# Fitting an antibody to a basic site on a DUF35 protein

The site on this DUF35 domain-containing protein from Nitrosocosmicus poses a mixed chemical problem. Lysines and arginines lie beside hydrophobic side chains, a short helical stretch and accessible backbone groups. A binder must accommodate the positive charge while replacing the water around any polar group it buries.

Target sequence: MSLFDLILQNASYGKLVTSFCVNCNKYMWPPNYICNCCNSKTSLRKIKRVGILLEKTQSNILGREGTFGIGEFGGIRLIGTIKEDVRIGEVIRIHEIGIKNGRLDIKFTILSS

Starting antibody Fv: VH: EVQLVESGGGLIQPGGSLRLSCVVSGFTISNFVMSWIRQAPGKGLEWVSVINLLGNTHYADSVKGRFTISRDSSQNTLYLQMNSLRAEDTAVYYCARQGYDDEAWGQGTLVTVSS VL: DIQMTQSPSPLSASVGDRVTITCQASQDIGDDLNWYQQKPGKAPKLLIHDATSLEAGVPSRFSGSGSGTDFTFTISSLQPEDIATYYCQQAYDPRRTFGGGTKVEIK

A model of the two together, with the target as the first chain:
Amino acid sequence: MSLFDLILQNASYGKLVTSFCVNCNKYMWPPNYICNCCNSKTSLRKIKRVGILLEKTQSNILGREGTFGIGEFGGIRLIGTIKEDVRIGEVIRIHEIGIKNGRLDIKFTILSS
Amino acid sequence: EVQLVESGGGLIQPGGSLRLSCVVSGFTISNFVMSWIRQAPGKGLEWVSVINLLGNTHYADSVKGRFTISRDSSQNTLYLQMNSLRAEDTAVYYCARQGYDDEAWGQGTLVTVSS
Amino acid sequence: DIQMTQSPSPLSASVGDRVTITCQASQDIGDDLNWYQQKPGKAPKLLIHDATSLEAGVPSRFSGSGSGTDFTFTISSLQPEDIATYYCQQAYDPRRTFGGGTKVEIK
Repeated sequence: MSLFDLILQNASYGKLVTSFCVNCNKYMWPPNYICNCCNSKTSLRKIKRVGILLEKTQSNILGREGTFGIGEFGGIRLIGTIKEDVRIGEVIRIHEIGIKNGRLDIKFTILSS
Repeated sequence: EVQLVESGGGLIQPGGSLRLSCVVSGFTISNFVMSWIRQAPGKGLEWVSVINLLGNTHYADSVKGRFTISRDSSQNTLYLQMNSLRAEDTAVYYCARQGYDDEAWGQGTLVTVSS
Repeated sequence: DIQMTQSPSPLSASVGDRVTITCQASQDIGDDLNWYQQKPGKAPKLLIHDATSLEAGVPSRFSGSGSGTDFTFTISSLQPEDIATYYCQQAYDPRRTFGGGTKVEIK
């Protein structure tokens, strides 16, 4: 079972994980069994649910709502959908995790106080 | 508004069967991991069962082979079929939505297994 | 199954005291640890997820710390409304087992 298969398995339980190096205290994406900085064995750890919207691209597919964004969560970048009115630089959170066609289907939402 | 409402609890003799229902609103049940947790009177919380996004299930050892978790997306309802009930199954049964965001619990339904 | 050992149980304290509850996992669970509050007759309420992160609306006097196998839940200054039973729960494995609970009472 590949690391990506393990990530999808965890996602089916609502848990988004990736490789984490305890020695360097960092997440790795793409996932790897070995930390590329210190060569220590990595473990799978839940990605932090709060991040920042870095990039945004409008979807034009047949009137479908949805803007695709790149969010940074714990030092790694994830792609997900987000509401059109959320601005780059705002604090966001992972709201829903799904699986579609063997791929992660992540939805972000604004974390406003 | 997210709501989870359990029903189907009651008094049953040992060896009997009950089906608990949890009707949910404010979300689509198949988009979330759903679970049952129970609490015996005066005791702590015990995880019972989970159904994941793909329909895969797990059970606590104490109920495996006797209990079945399932869901019906058309009725937005989670079920717990409980067979071969024992006195130690006496508890308040909670359904819960397990999410990456916003966990939600019902208020519970009491199951009493007594002669 | 991952066993969760919680202490103390029970705990008596005075209003204003610092309250500390510990939870130990039978294996490394990273920071996949939740803390719940349960008042009599009510469903449990999630206070802290991922060992240290407060849920929205949870007062800042509540905090969590730890990773791996040893975790701590702290109430910095106990208030009368904090009288409840507190549970840890591991969220590392889909079989999300709970600690035995800690009933916090006023001295």

Numbering runs sequentially along each chain, and binder residues are called heavy or light. All structures and effects on binding here are computed, not measured. Each design is built on and compared with the parent, the best design so far.

## Heavy V33→R

Heavy V33, in CDR-H1, rests against the target's helical Y13. The predicted call on V33→R is much weaker binding. No reliable pose emerges, so contacts cannot explain the result, although a long, charged side chain plausibly fits poorly where valine meets an aromatic ring.

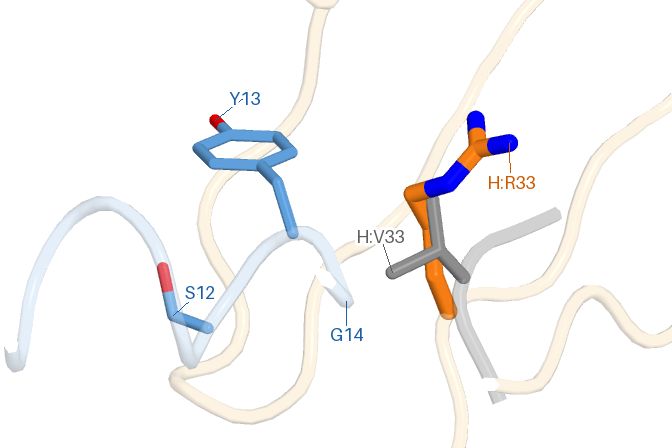
Heavy V33→R near target S12, Y13 and G14, with the old side chain gray, the new one orange and target residues blue. Each close-up shows one of several predicted models, with close polar atoms joined by dashes; the text goes by what most predictions agree on, which may be fewer bonds.

## Light G30→D

Light G30, in CDR-L1, makes no lasting target contact. Following G30→D, predicted binding is about as strong as before. The aspartate also finds no partner, and although neighboring light D31 gains a salt bridge to target K46, the parent stays.

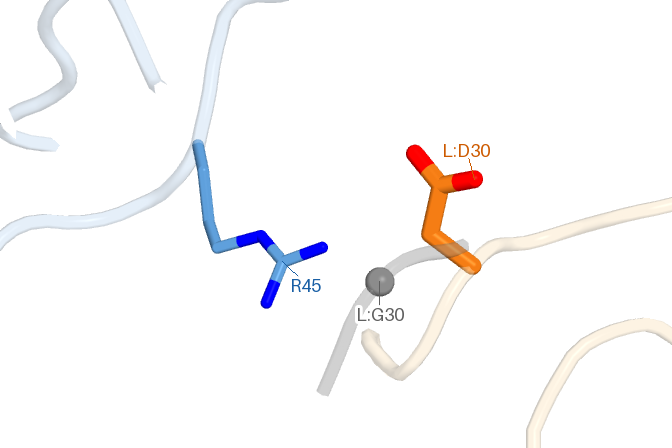
Light G30→D with target R45.

## Heavy Y100→D + light Y92→D

Heavy Y100, in CDR-H3, nestles among target K15, L16, K46, R49, I94 and I97, hydrogen-bonding to the I47 backbone and, through its own backbone, to R49. Light Y92, in CDR-L3, makes a backbone hydrogen bond to target K15.

With both mutations, the modelled binder may well bind about as before. Heavy D100 forms a salt bridge with target R49, while light D92 keeps its backbone bond and adds a salt bridge to K15. These may offset the lost aromatic packing and light H49's lost contacts with R49. Neither mutation is kept.

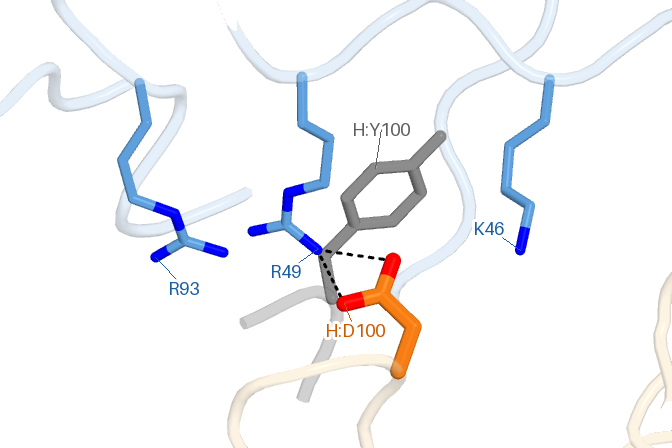
Heavy Y100→D with target K46, R49 and R93, the old binder overlaid on the new pose.

## Heavy L53→Y

Heavy L53, in CDR-H2, touches target S12 and G98 and shares a backbone-to-backbone hydrogen bond with S12. The L53→Y variant is predicted to reduce affinity sharply. Tyrosine keeps that bond, reaches target A11, G14 and I97, and hydrogen-bonds to the I97 backbone. The added contacts do not explain the loss; perhaps the ring is awkward to accommodate beside the helix.

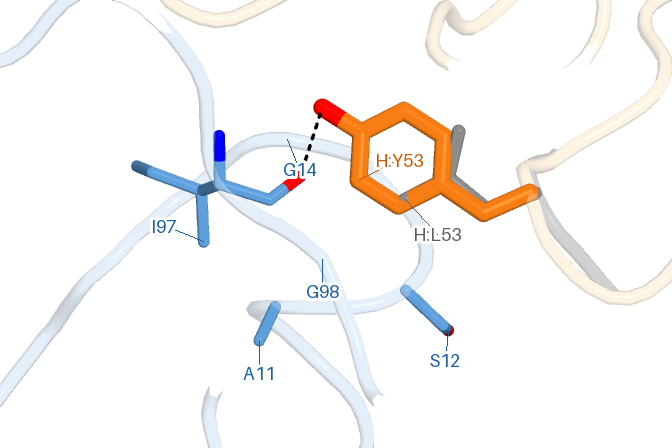
Heavy L53→Y with target A11, S12, G14, I97 and G98.

## Heavy F32→L + heavy D101→E

Heavy F32, in CDR-H1, leans on target E96. Heavy D101, in CDR-H3, sits against a target strand, with a salt bridge to R93 and a hydrogen bond to H95.

The predicted call is weaker binding. Leucine loses E96, while the longer glutamate pairs with R49 and R93 but gives up H95. Either loss could be responsible.

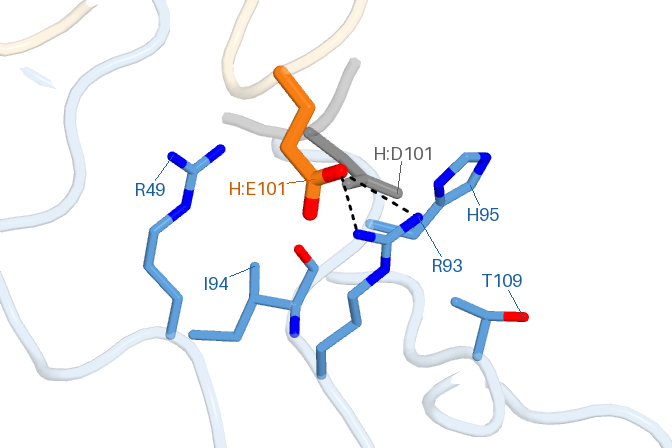
Heavy D101→E with target R49, R93, I94, H95 and T109.

## Heavy L53→P + light Y92→F

Heavy L53 and light Y92 use their backbones to bond with target S12 and K15, respectively. Following these mutations, the binder is expected to bind more weakly. Proline touches target S12 and I99 but loses the hydrogen bond, consistent with its lack of an amide hydrogen. Light F92 only grazes K15, so both changes are suspect.

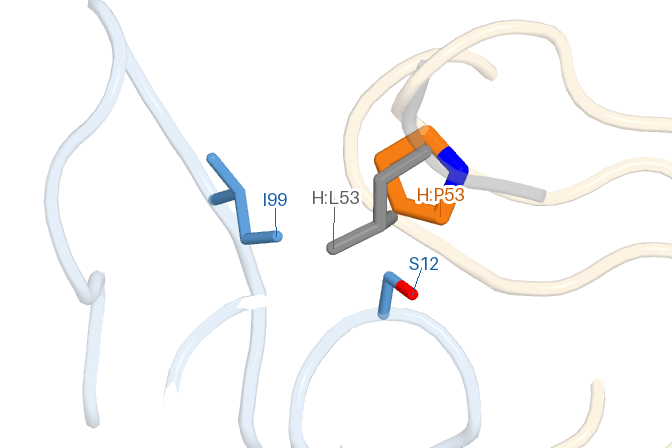
Heavy L53→P with target S12 and I99, the old binder overlaid on the new pose.

## Light Y92→K

Light Y92 engages target K15 through its backbone. With Y92→K, the binder is predicted to bind more avidly, and this design becomes the parent.

Lysine preserves the bond, light A91 adds another backbone bond to K15, and light D31 pairs with target K46. Because the new side chain has no evident partner, the benefit may come indirectly from how the light-chain loops settle.

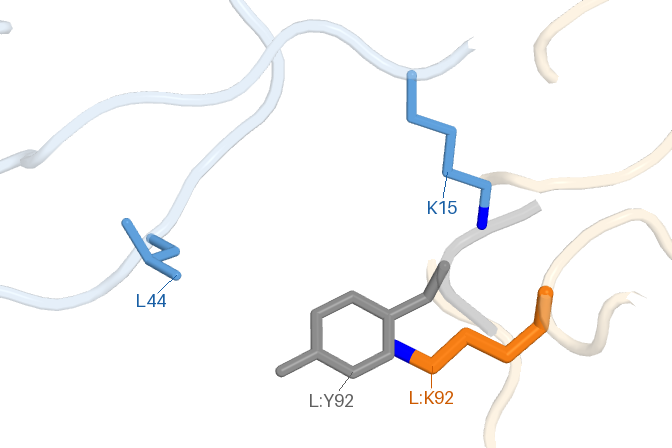
Light Y92→K with target K15 and L44.

## Heavy H58→Q + light D31→N

Heavy H58, in CDR-H2, lies against target Y13 and hydrogen-bonds to it. Light D31, in CDR-L1, forms a salt bridge with target K46. The double variant is predicted to enhance affinity, and both mutations carry forward.

Glutamine retains the Y13 bond without the packing, and asparagine rests against target R45. Heavy Y100 gains a bond to the target's L16 backbone and contact with K46, while light E55 pairs with R49. Some contacts disappear, including light D32's salt bridge to K46. Better seating of heavy Y100 may help, but neither mutation can be credited alone.

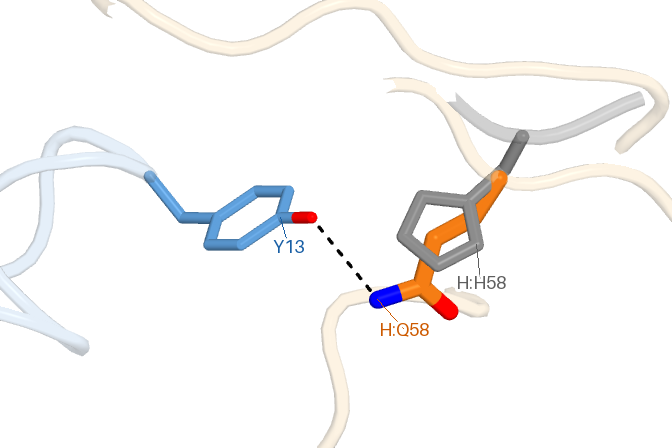
Heavy H58→Q with target Y13.

## Heavy F32→Y

Heavy F32 lays its ring against target E96. The predicted call on F32→Y is essentially unchanged binding. The hydroxyl adds a hydrogen bond to E96, which may merely repay the cost of displacing water. The parent stands.

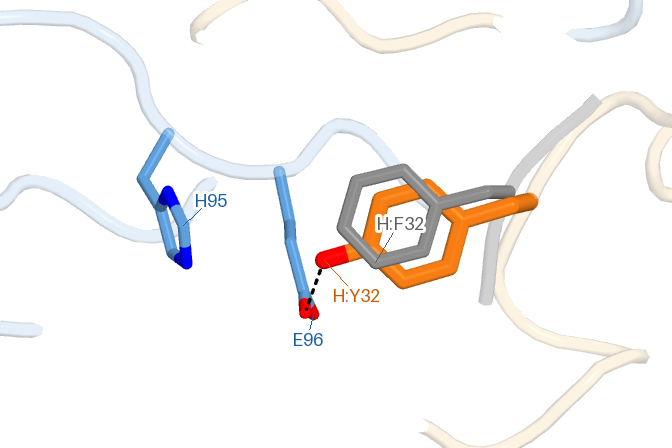
Heavy F32→Y with target H95 and E96.

## Heavy F32→Y + light G30→I

Heavy F32 contacts target E96, while light G30 now brushes target R45. Following this pair, computed binding remains about as strong. Tyrosine again bonds to E96, and isoleucine meets R45 as light N31 loses it. That looks like an even exchange, and neither mutation is retained.

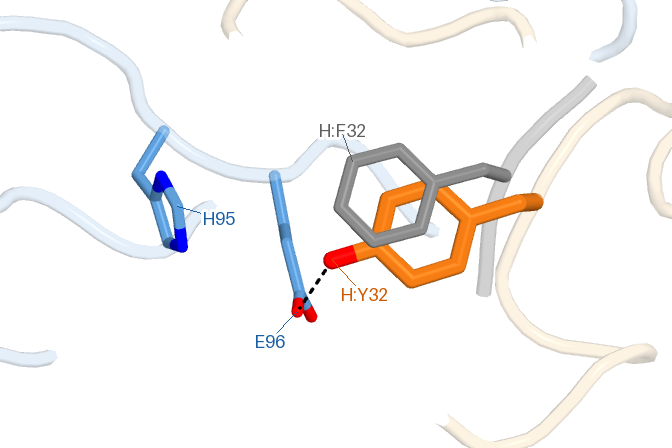
Heavy F32→Y, from the paired design, with target H95 and E96.

## Heavy N52→P + heavy L53→F

Heavy N52, in CDR-H2, touches target S12 and Y13 and hydrogen-bonds to S12, beside heavy L53's backbone bond. With both replaced, the binder is predicted to bind far less avidly.

Proline keeps only the Y13 contact. Phenylalanine retains the backbone bond and spreads across target A11, S12 and I97 through I99, while heavy L54 and N56 gain backbone bonds. The lost asparagine bond, the bulky ring or a distorted loop could each contribute.

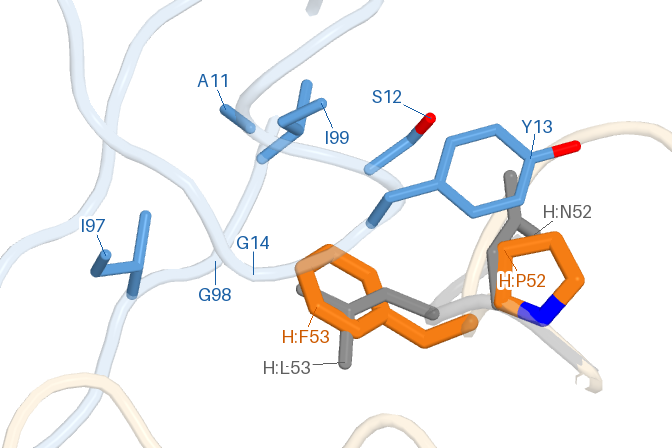
Heavy N52→P + heavy L53→F with target A11, S12, Y13, G14, I97, G98 and I99.

## Heavy D101→K

Heavy D101 engages target R93 and H95. The D101→K variant is predicted to reduce affinity. Lysine still bonds to H95 but loses R93, and heavy Y100 loses its bond to the target's L16 backbone. Positive charge near the arginine is probably unfavorable, and the earlier glutamate hints that length may matter too.

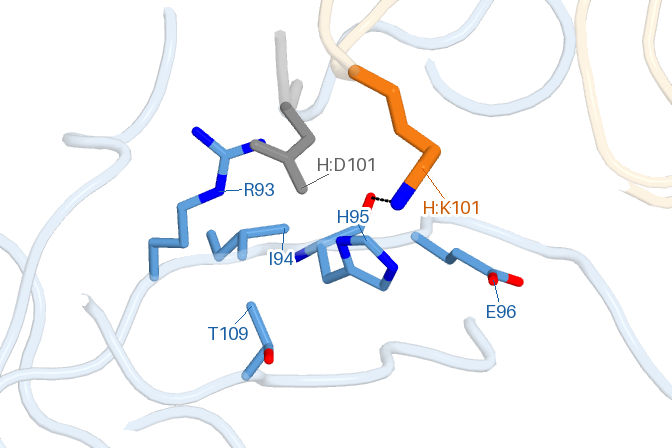
Heavy D101→K with target R93, I94, H95, E96 and T109.

## Heavy L53→W

Heavy L53 sits against target S12, bonded backbone to backbone. The predicted call on L53→W is much weaker binding. Tryptophan touches target A11, S12 and G98 but loses the bond, and light H49 and E55 let go of target R49. As with the other aromatics here, bulk may disturb the fit.

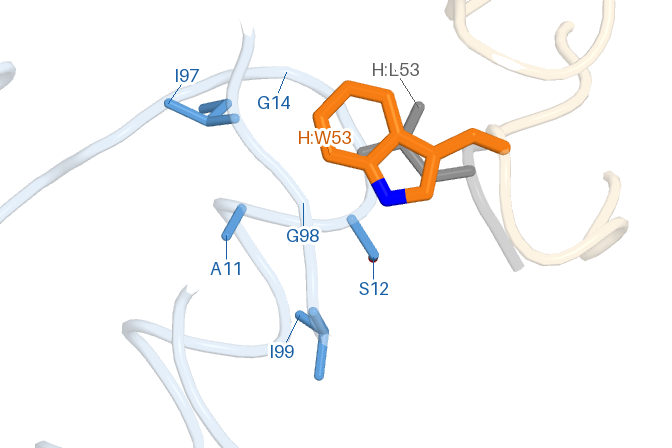
Heavy L53→W with target A11, S12, G14, I97, G98 and I99.

## Heavy Q58→Y + heavy Y100→S

Heavy Q58 bonds to target Y13, while heavy Y100 packs extensively and bonds to the target's L16 and I47 backbones. Following these mutations, modelled binding is far weaker.

Heavy Y58 keeps the Y13 bond and adds packing, but serine manages only a hydrogen bond to target R49, which light H49 and E55 release. Losing Y100 without the salt bridges seen in the double-aspartate design is a likely cause, though the mutations are not separated.

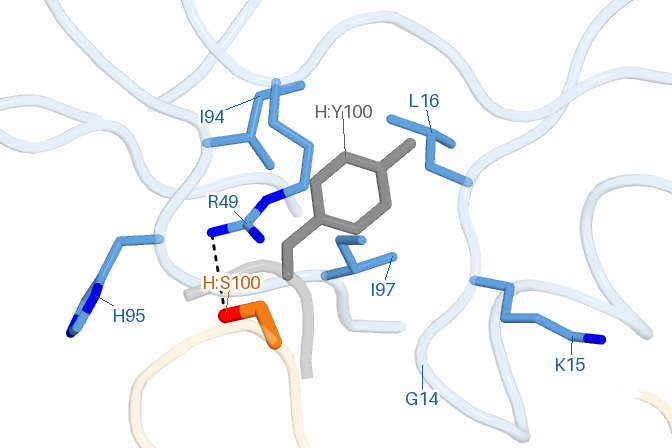
Heavy Y100→S with target G14, K15, L16, R49, I94, H95 and I97.

## Heavy D102→E

Heavy D102, in CDR-H3, only skims target R93. With D102→E, the binder is expected to bind much as before. Glutamate remains just as peripheral, apparently gaining nothing from its length, and is not kept.

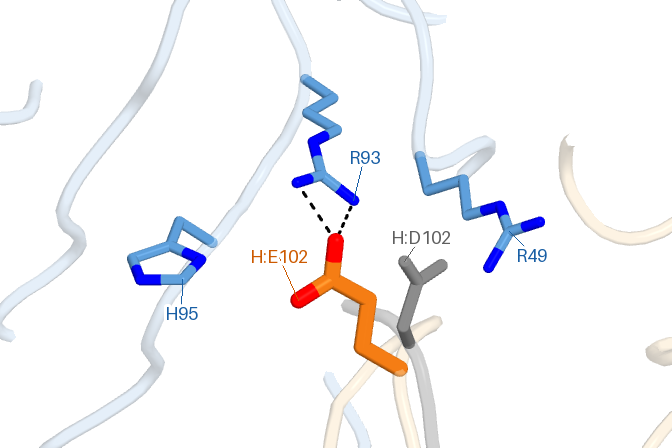
Heavy D102→E with target R49, R93 and H95.

## Heavy F32→Y + light D50→Q

Heavy F32 rests on target E96, and light D50, in CDR-L2, forms a salt bridge with target K46. This variant is predicted to enhance affinity and becomes the parent.

Tyrosine bonds to E96, glutamine lies along K46 and bonds to its backbone, and light H49 gains a hydrogen bond to target R49. Since F32→Y alone changes little on the same parent, D50→Q probably drives the gain, possibly in cooperation with it. A close-fitting amide may be worth more here than a salt bridge competing with water.

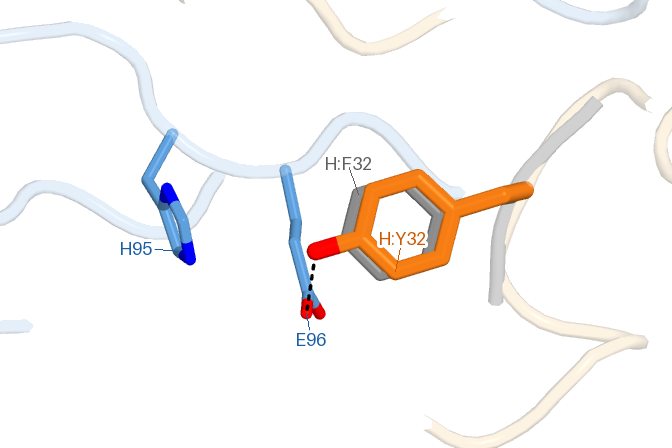
Heavy F32→Y, from the design with light D50→Q, beside target H95 and E96.

## Heavy Y32→I

Heavy Y32 both touches and hydrogen-bonds to target E96. The predicted call on Y32→I is weaker binding. Isoleucine scarcely reaches E96, and heavy Y100 loses its backbone bond to target R49. Together with the leucine variant, this suggests that an aromatic ring spans the gap better.

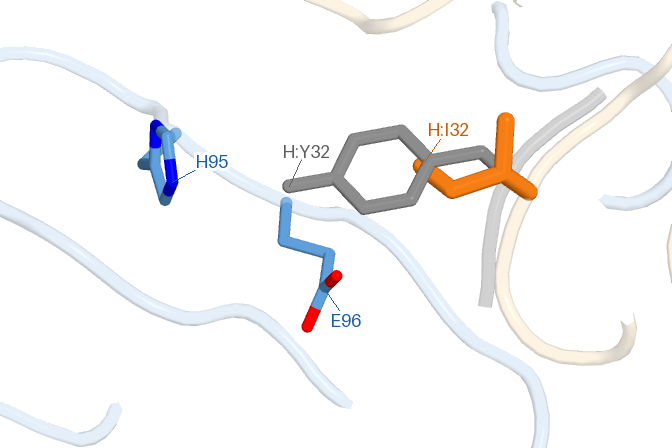
Heavy Y32→I with target H95 and E96.

## Heavy N31→P + heavy L53→Y

Heavy N31, in CDR-H1, brushes target E96 and I97, while heavy L53 holds target S12. Following both mutations, predicted binding is much weaker. Proline makes no lasting contact, and tyrosine keeps the S12 bond while adding one to the target's I99 backbone. Heavy Y100 loses its backbone bond to R49. Tyrosine's earlier showing makes it the likelier cause, although proline may contribute.

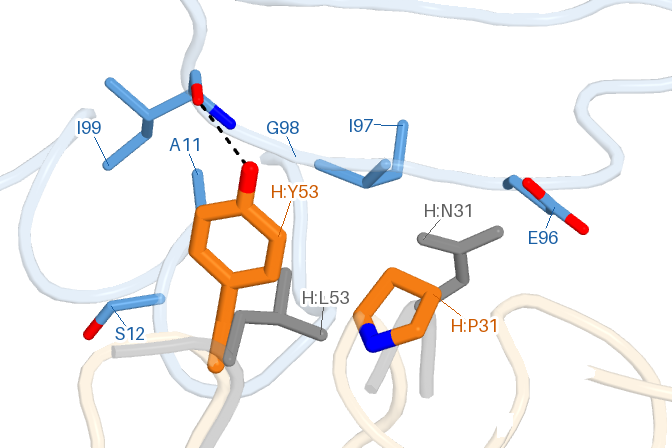
Heavy N31→P + heavy L53→Y with target A11, S12, E96, I97, G98 and I99.

## The resulting antibody

The best design carries heavy F32→Y + heavy H58→Q + light D31→N + light D50→Q + light Y92→K. It is predicted to bind far better than the start, with a confidently modelled interface.

Final sequence: VH: EVQLVESGGGLIQPGGSLRLSCVVSGFTISNYVMSWIRQAPGKGLEWVSVINLLGNTQYADSVKGRFTISRDSSQNTLYLQMNSLRAEDTAVYYCARQGYDDEAWGQGTLVTVSS VL: DIQMTQSPSPLSASVGDRVTITCQASQDIGNDLNWYQQKPGKAPKLLIHQATSLEAGVPSRFSGSGSGTDFTFTISSLQPEDIATYYCQQAKDPRRTFGGGTKVEIK

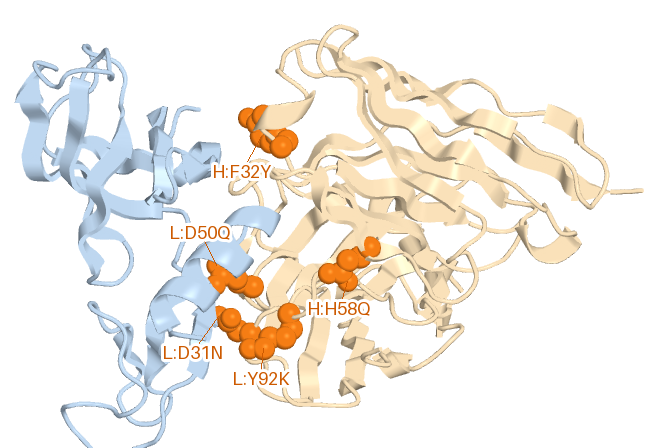
The final complex, with the target pale blue, the binder pale orange and side chains that differ from the start as orange spheres.

## What this target wants

At target S12 and Y13, the predictions favor compact partners: heavy V33, N52 and L53, with a hydrogen-bonding glutamine at heavy 58. They disfavor arginine at heavy 33, and every design with an aromatic or proline at heavy 53 fares worse.

In CDR-H3, they favor keeping heavy Y100 for its packing and bonds to the target backbone, although aspartate is tolerated alongside light D92. Heavy 101 suits a short acid near target R93 and H95 rather than lysine. Opposite target E96, heavy 32 suits phenylalanine or tyrosine over an aliphatic residue.

On the light chain, the favored arrangement keeps D32 paired with target K15, H49 and E55 with R49, and the backbones of A91 and K92 bonded to K15. Neutral amides at light 31 and 50 suit target R45 and K46. Despite the site's positive charge, the predictions do not reward simply adding acids or contacts; they favor side chains that fit closely and preserve backbone hydrogen bonds.